# Tuning a minibinder against a viral PCNA

Our starting design is an 86-residue minibinder with one strand and three helices, and it sits along the edge of a sheet in its target, proliferating cell nuclear antigen (PCNA) from Megamimivirinae. Every structure and binding effect here is computed rather than measured.

The target, possibly one domain of the protein: MQNTTENFLELVIEKEHVSTLKYTIEIVCSHKSCKIIFDSSTCEDKNKSNIILISQDENKNSVFRAEINATKLRYFNCSVPKVNINVCSQLLANGFSKISSNDPVIIYIKNTKDELFFYNLDKNNNHY

The starting binder: MFFLLTFTFKNAKSKEKLLKFVRLVTKIFGSSKNPEEIKEAVDSVQEQAEKLLEVIEGGGDDDELEKQREKLRKAMEKLAKAAANQ

A model of the two together, with the target as the first chain:
């Protein structure tokens, strides 16, 4: 399938919130898989989004849900008002263990819609 | 940006998951700089989680476990509301 744009979804979480995001990820990654929803469908401001993380064990004995009301994101761009993905908790947790809470985090999904990418941005907004 | 955490233990008997949850909630919301309403809500979550641990460790029956899980759920709802008001 041919893509005409590089990223389906792209947003930046400012450093003030990265530590809290990392702890939230650690909670929801207590189960094998995690659903992540990026939803701006009800928001008046395009730079405002609800990020919802949901995980539950296979037998629904334990459910974690985190809702992040992202007020005035530096950047939010998405091809549709709502994106729903499922991610492997081990991969998500391992990836976020490498993220520094001292810098902002860029989060994006390529047009294949299969993978979530996230990196810190340094002072010059370069990925590291 | 505000974080609203909702947590449901339907049949949870895992001490490890409960302890991990409380530790992380405390790290997220337990700063001494947070508003008093949030601090009080965190204290309530910790209290109800401790009581749930006591029921689990004491071998409480399903009715006793469910009552205490409901109290923890209500404490988490109060924390979520306190955080939403900021």

The binder's strand pairs with target residues N61 to N69 through backbone hydrogen bonds. Its F3, L5, F7 and F9 reach nearby side chains, including the target's I68, A66 and F64. The binder's first helix lies against a target helix, around Y23 and I27.

Each step makes swaps in the binder and is compared with the best design so far, the baseline.

## Step 1: F9Y + I28E

The binder's F9 rests against target S62 and F64, and its I28 against T20 and Y23. The F9Y + I28E variant is predicted to be a much weaker binder than the baseline. It has no reliable pose, so we cannot read its contacts. Both swaps add polarity at packing positions, and burying a charged glutamate may be especially costly.

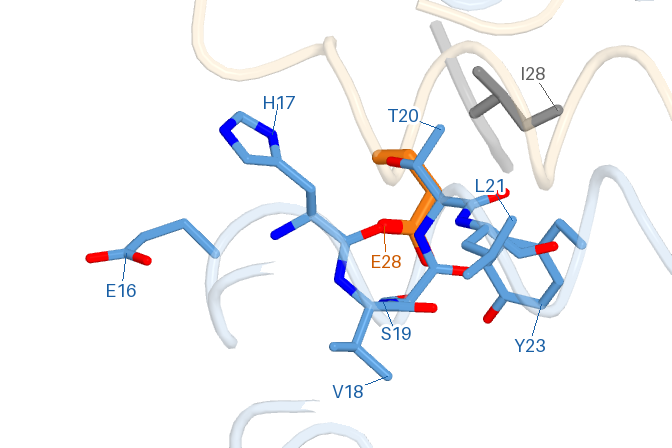
I28E near target T20 and Y23, with the variant laid onto the earlier design's pose, the old side chain in gray, the new in orange and target residues in blue. Only one of the repeated predictions is pictured each time, with dashes for its possible hydrogen bonds; the text follows the consensus of the predictions, so the two can differ.

## Step 2: F2I + K17H

The binder's F2 pairs its backbone with target N69, and K17 hydrogen-bonds to target H31. With F2I + K17H in place, the binder is predicted to underperform the baseline. Its placement is uncertain. Histidine is shorter than lysine and might fall short of H31, though we cannot separate the swaps.

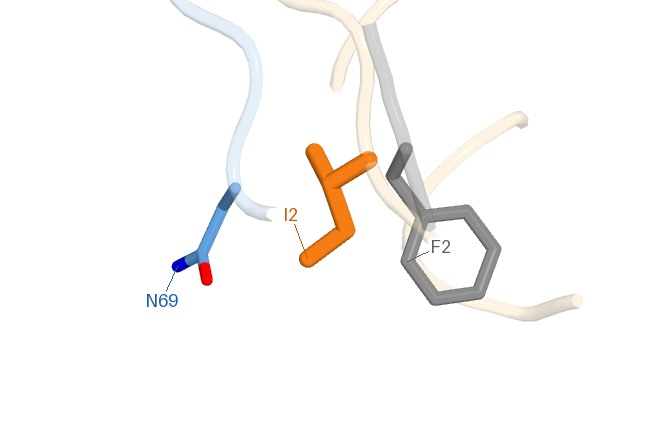
F2I beside target N69.

## Step 3: F2K + T8N

Both old residues make backbone hydrogen bonds, F2 with target N69 and T8 with V63. For the F2K + T8N variant, we'd expect binding to be far weaker than the baseline's. No dependable complex emerges. Asparagine generally suits a strand less well than threonine, which could loosen the pairing.

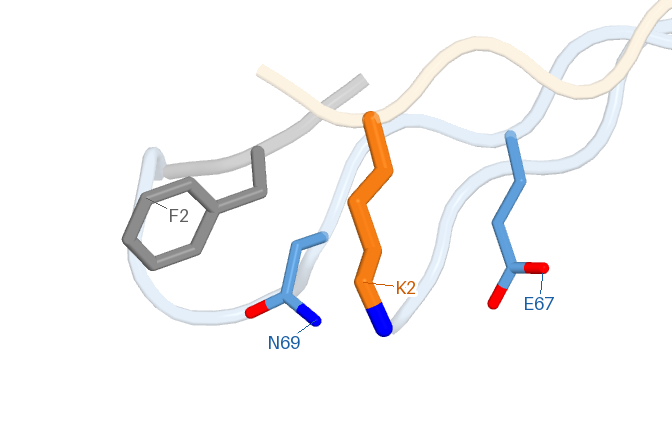
F2K near target E67 and N69.

## Step 4: L4K + A12V

The binder's L4 pairs with the backbone of target E67, while A12 only grazes N61. These swaps take predicted binding down against the baseline, and the pose is unresolved. A lysine near a glutamate looks attractive, but we see no benefit. Valine's poorer fit in a helix might contribute.

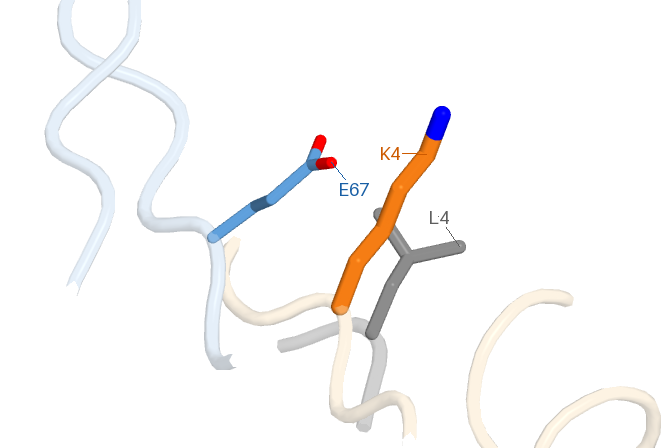
L4K beside target E67.

## Step 5: F3M + I28K

The binder's F3 nestles among target T20, L21, T24 and I68, and I28 meets T20 and Y23. This variant is predicted to be a weaker binder than the baseline, again without a trustworthy pose. Methionine stays hydrophobic, whereas lysine brings charge to a packing site, so I28K is a plausible suspect.

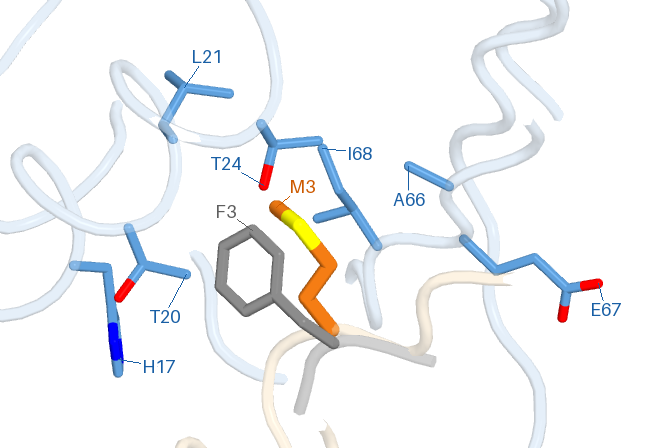
F3M among target T20, L21, T24 and I68.

## Step 6: L24F + K27R

On the binder's first helix, L24 touches target E26 and I27, and K27 lies along Y23. With L24F + K27R in place, the modelled binder underperforms the baseline. We cannot place it with confidence. Both replacements are bulkier and may crowd the meeting of the helices.

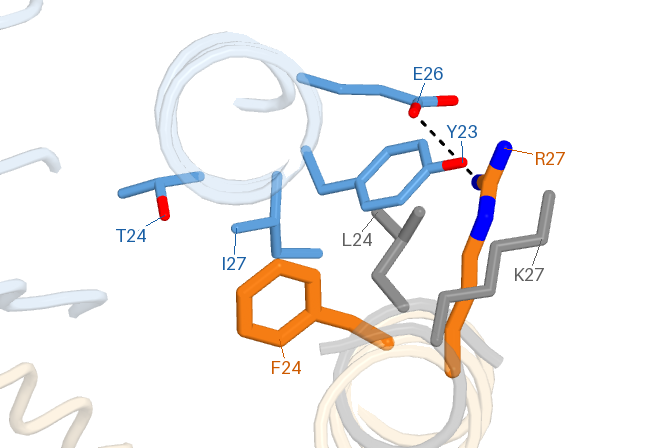
L24F + K27R facing target Y23, E26 and I27.

## Step 7: F7Y + I28G

The binder's F7 contacts target F64, and I28 contacts T20 and Y23. For this variant, we'd expect much weaker binding than the baseline's. There is no firm pose to inspect. Tyrosine adds a hydroxyl in greasy surroundings, while glycine removes a side chain and tends to destabilize helices. Either could hurt.

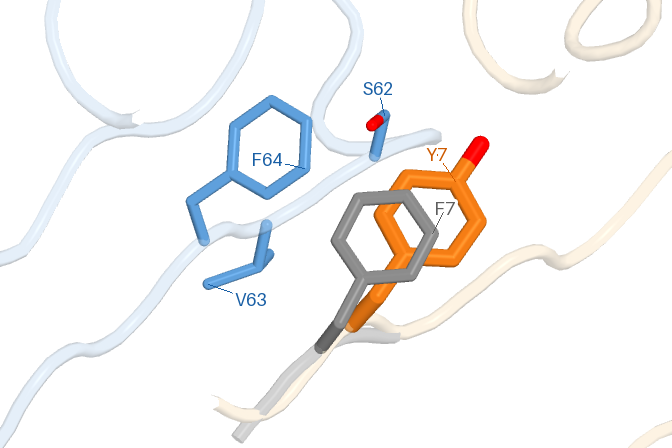
F7Y near target S62, V63 and F64.

## Step 8: F2Y + I28V

We return to F2, paired with target N69, and I28, against T20 and Y23. These conservative swaps bring predicted binding down from the baseline, with the pose left in doubt. Valine may fill its space less well than isoleucine, but we have no contacts to check. The starting design remains our baseline.

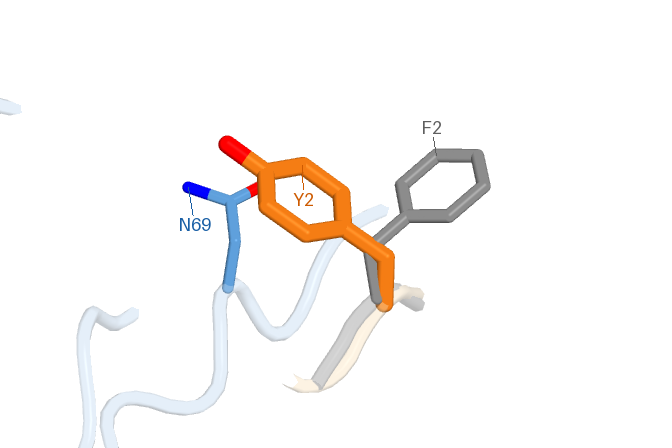
F2Y beside target N69.

## Step 9: F3V + T8Y

The binder's F3 reaches target T20, L21, T24 and I68, and T8 pairs with V63. The F3V + T8Y variant is predicted to be a far stronger binder than the baseline, and we carry both swaps forward.

V3 touches I68, and Y8 keeps the backbone bond to V63. Elsewhere, the binder's M1 gains contact with target T20, and K13 with N61. Notice that position 3 now touches less of the target. Perhaps a compact, strand-friendly valine lets the binder settle more comfortably, although tyrosine also suits strands and could share the credit.

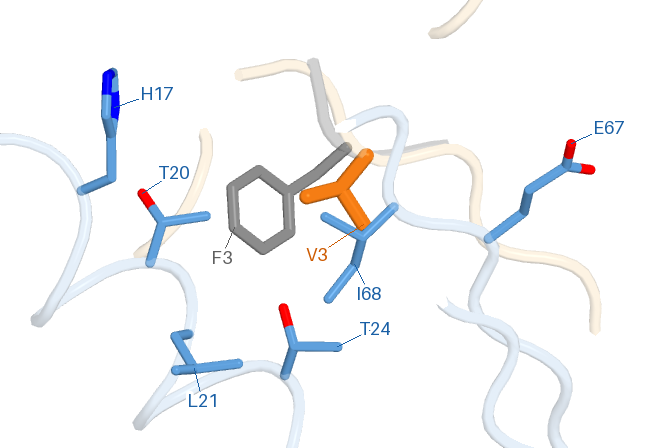
F3V near target T20, L21, T24 and I68.

## Step 10: F7Y + F21I

The binder's F7 and F21 both lean on target F64, and F21 also reaches I27. With F7Y + F21I in place, the binder is predicted to fall far short of the new baseline. The pose becomes unreliable. Altering both rings may disrupt the hydrophobic cluster around F64, and F7Y has now appeared in two large losses, though never alone.

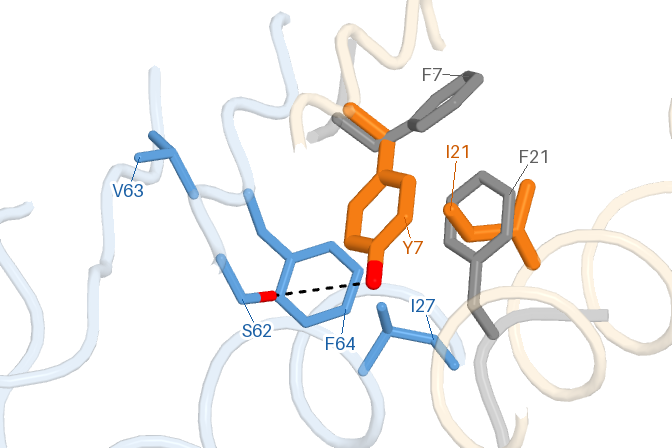
F7Y + F21I around target I27 and F64.

## Step 11: F2Y + K10L

The binder's F2 and K10 touch target N69 and N61, respectively, and each makes a backbone bond there. For this variant, we'd expect binding to be far weaker than the baseline's.

Y2 preserves its contacts, but L10 loses the backbone bond and only brushes N61. The binder's F9 also leaves target F64, while F7, N11 and K17 gain contacts with S62, N61 and F64, respectively. The likeliest problem is that the pairing frays at position 10, though F2Y is not cleared.

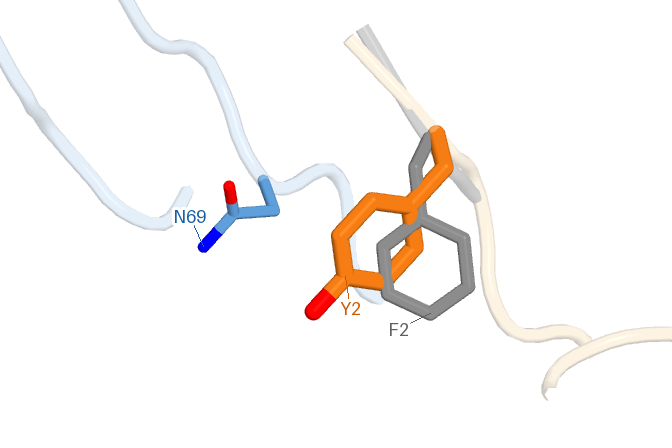
F2Y next to target N69.

## Step 12: E16K + F21Y

The binder's E16 has no lasting target contact, while F21 sits against I27 and F64. With these swaps, predicted binding is sharply down from the baseline.

K16 stays clear of the target, and Y21 keeps the same neighbors. The binder's K17 gains a hydrogen bond to H31, and K13 loses N61. These contacts hardly explain so large a drop. A partly buried hydroxyl could be costly, as could the charge reversal in the binder's helix.

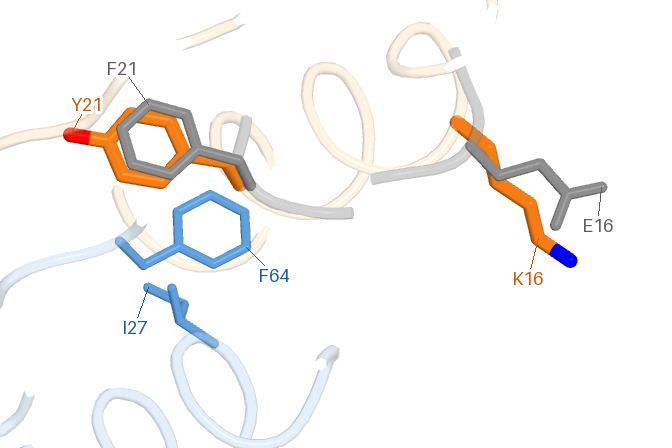
E16K + F21Y, shown with target I27 and F64.

## Step 13: F7I + L52A

The binder's F7 touches target F64, while L52, in the second helix, makes no steady target contact. The F7I + L52A variant is predicted to be a much stronger binder than the baseline, so both swaps go forward.

I7 still meets F64, and A52 stays off the target. The binder's K17 gives up H31 and a salt bridge with D57 to lie against S62 and F64. Its K20 gains contact with S30, and F9 leaves F64. A smaller, branched side chain at position 7 may let this region repack, but L52A could be helping through the binder's own fold.

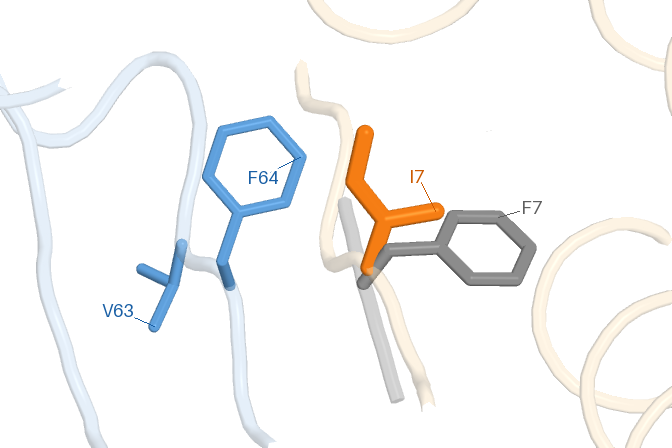
F7I beside target V63 and F64.

## Step 14: L4G + L24F

The binder's L4 pairs with target E67, and L24 touches E26 and I27. With L4G + L24F in place, the binder is predicted to underperform the baseline by a wide margin.

G4 keeps the backbone bond, F24 adds contact with target Y23, and the binder's M1 gains a backbone hydrogen bond to H17. So extra contacts need not mean a better design. Glycine may make the strand too flexible, or phenylalanine may crowd the helices, as suspected in step 6.

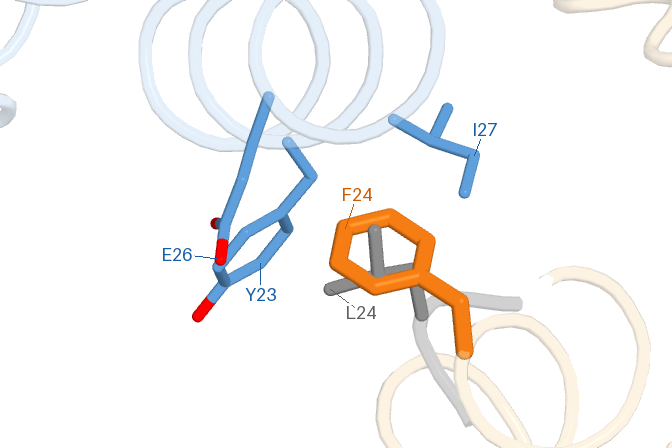
L24F against target Y23, E26 and I27.

## Step 15: K10S + M76S

The binder's K10 touches target N61 and pairs with its backbone, while M76, in the third helix, has no persistent target contact. For this variant, we'd expect binding roughly on par with the baseline's, and we keep the baseline.

S10 retains the pairing and adds a hydrogen bond to N61's backbone. The binder's N11 also bonds to N61, and S76 stays away. Compared with leucine in step 11, this suggests that keeping the backbone bond matters more than having lysine.

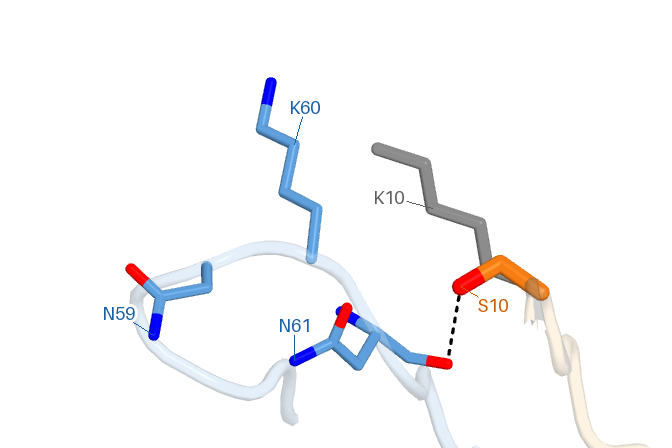
K10S near target N59, K60 and N61.

## Step 16: L4N + L65V

The binder's L4 pairs with target E67, and L65, in the third helix, makes no regular target contact. These swaps leave predicted binding about level with the baseline, and neither is kept. N4 holds the backbone bond, and V65 remains off the interface. Position 4 apparently does not need a hydrophobic side chain.

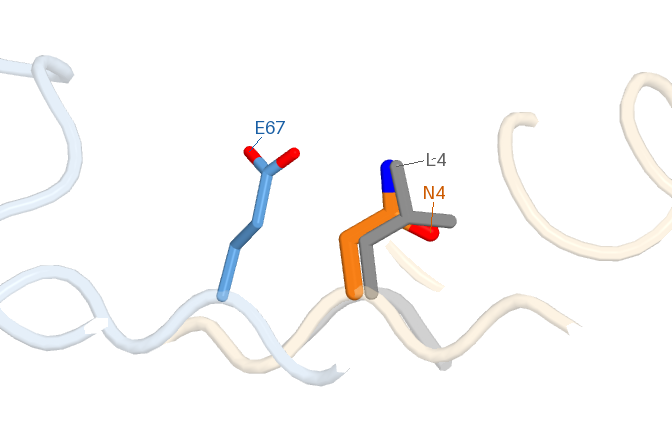
L4N beside target E67.

## The design with F3V + F7I + T8Y + L52A

The best design overall comes from step 13. It has a confidently modelled interface and is predicted to bind far better than the start.

Its sequence: MFVLLTIYFKNAKSKEKLLKFVRLVTKIFGSSKNPEEIKEAVDSVQEQAEKALEVIEGGGDDDELEKQREKLRKAMEKLAKAAANQ

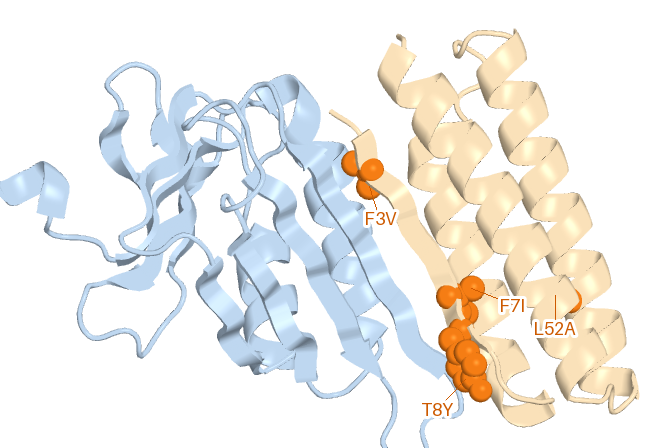
The whole final complex, with the target in pale blue, the binder in pale orange and side chains that differ from the start as orange spheres.

## What this target wants

The predictions favor continuous backbone pairing, from binder positions 2, 4, 6, 8 and 10 to target N69, E67, R65, V63 and N61. Side chains here have some freedom: asparagine at 4 and serine at 10 are tolerated, and tyrosine at 8 touches V63. Every variant replacing F2 fares worse, so phenylalanine is the safer choice.

On the strand's packing face, they favor compact hydrophobic residues: valine at 3 against target T20 and I68, leucine at 5 against T24, I27 and A66, and isoleucine at 7 against F64. In the binder's first helix, they support keeping F21 against target F64, L24 against E26 and I27, and I28 against Y23. Lysines at 17, 20 and 27 line the edge, near target S62, S30 and Y23.

They disfavor tyrosine at 7 or 21, charge or glycine at 28, phenylalanine at 24, glycine at 4 and leucine at 10. Since every swap comes with a partner, these preferences remain inferences about individual positions.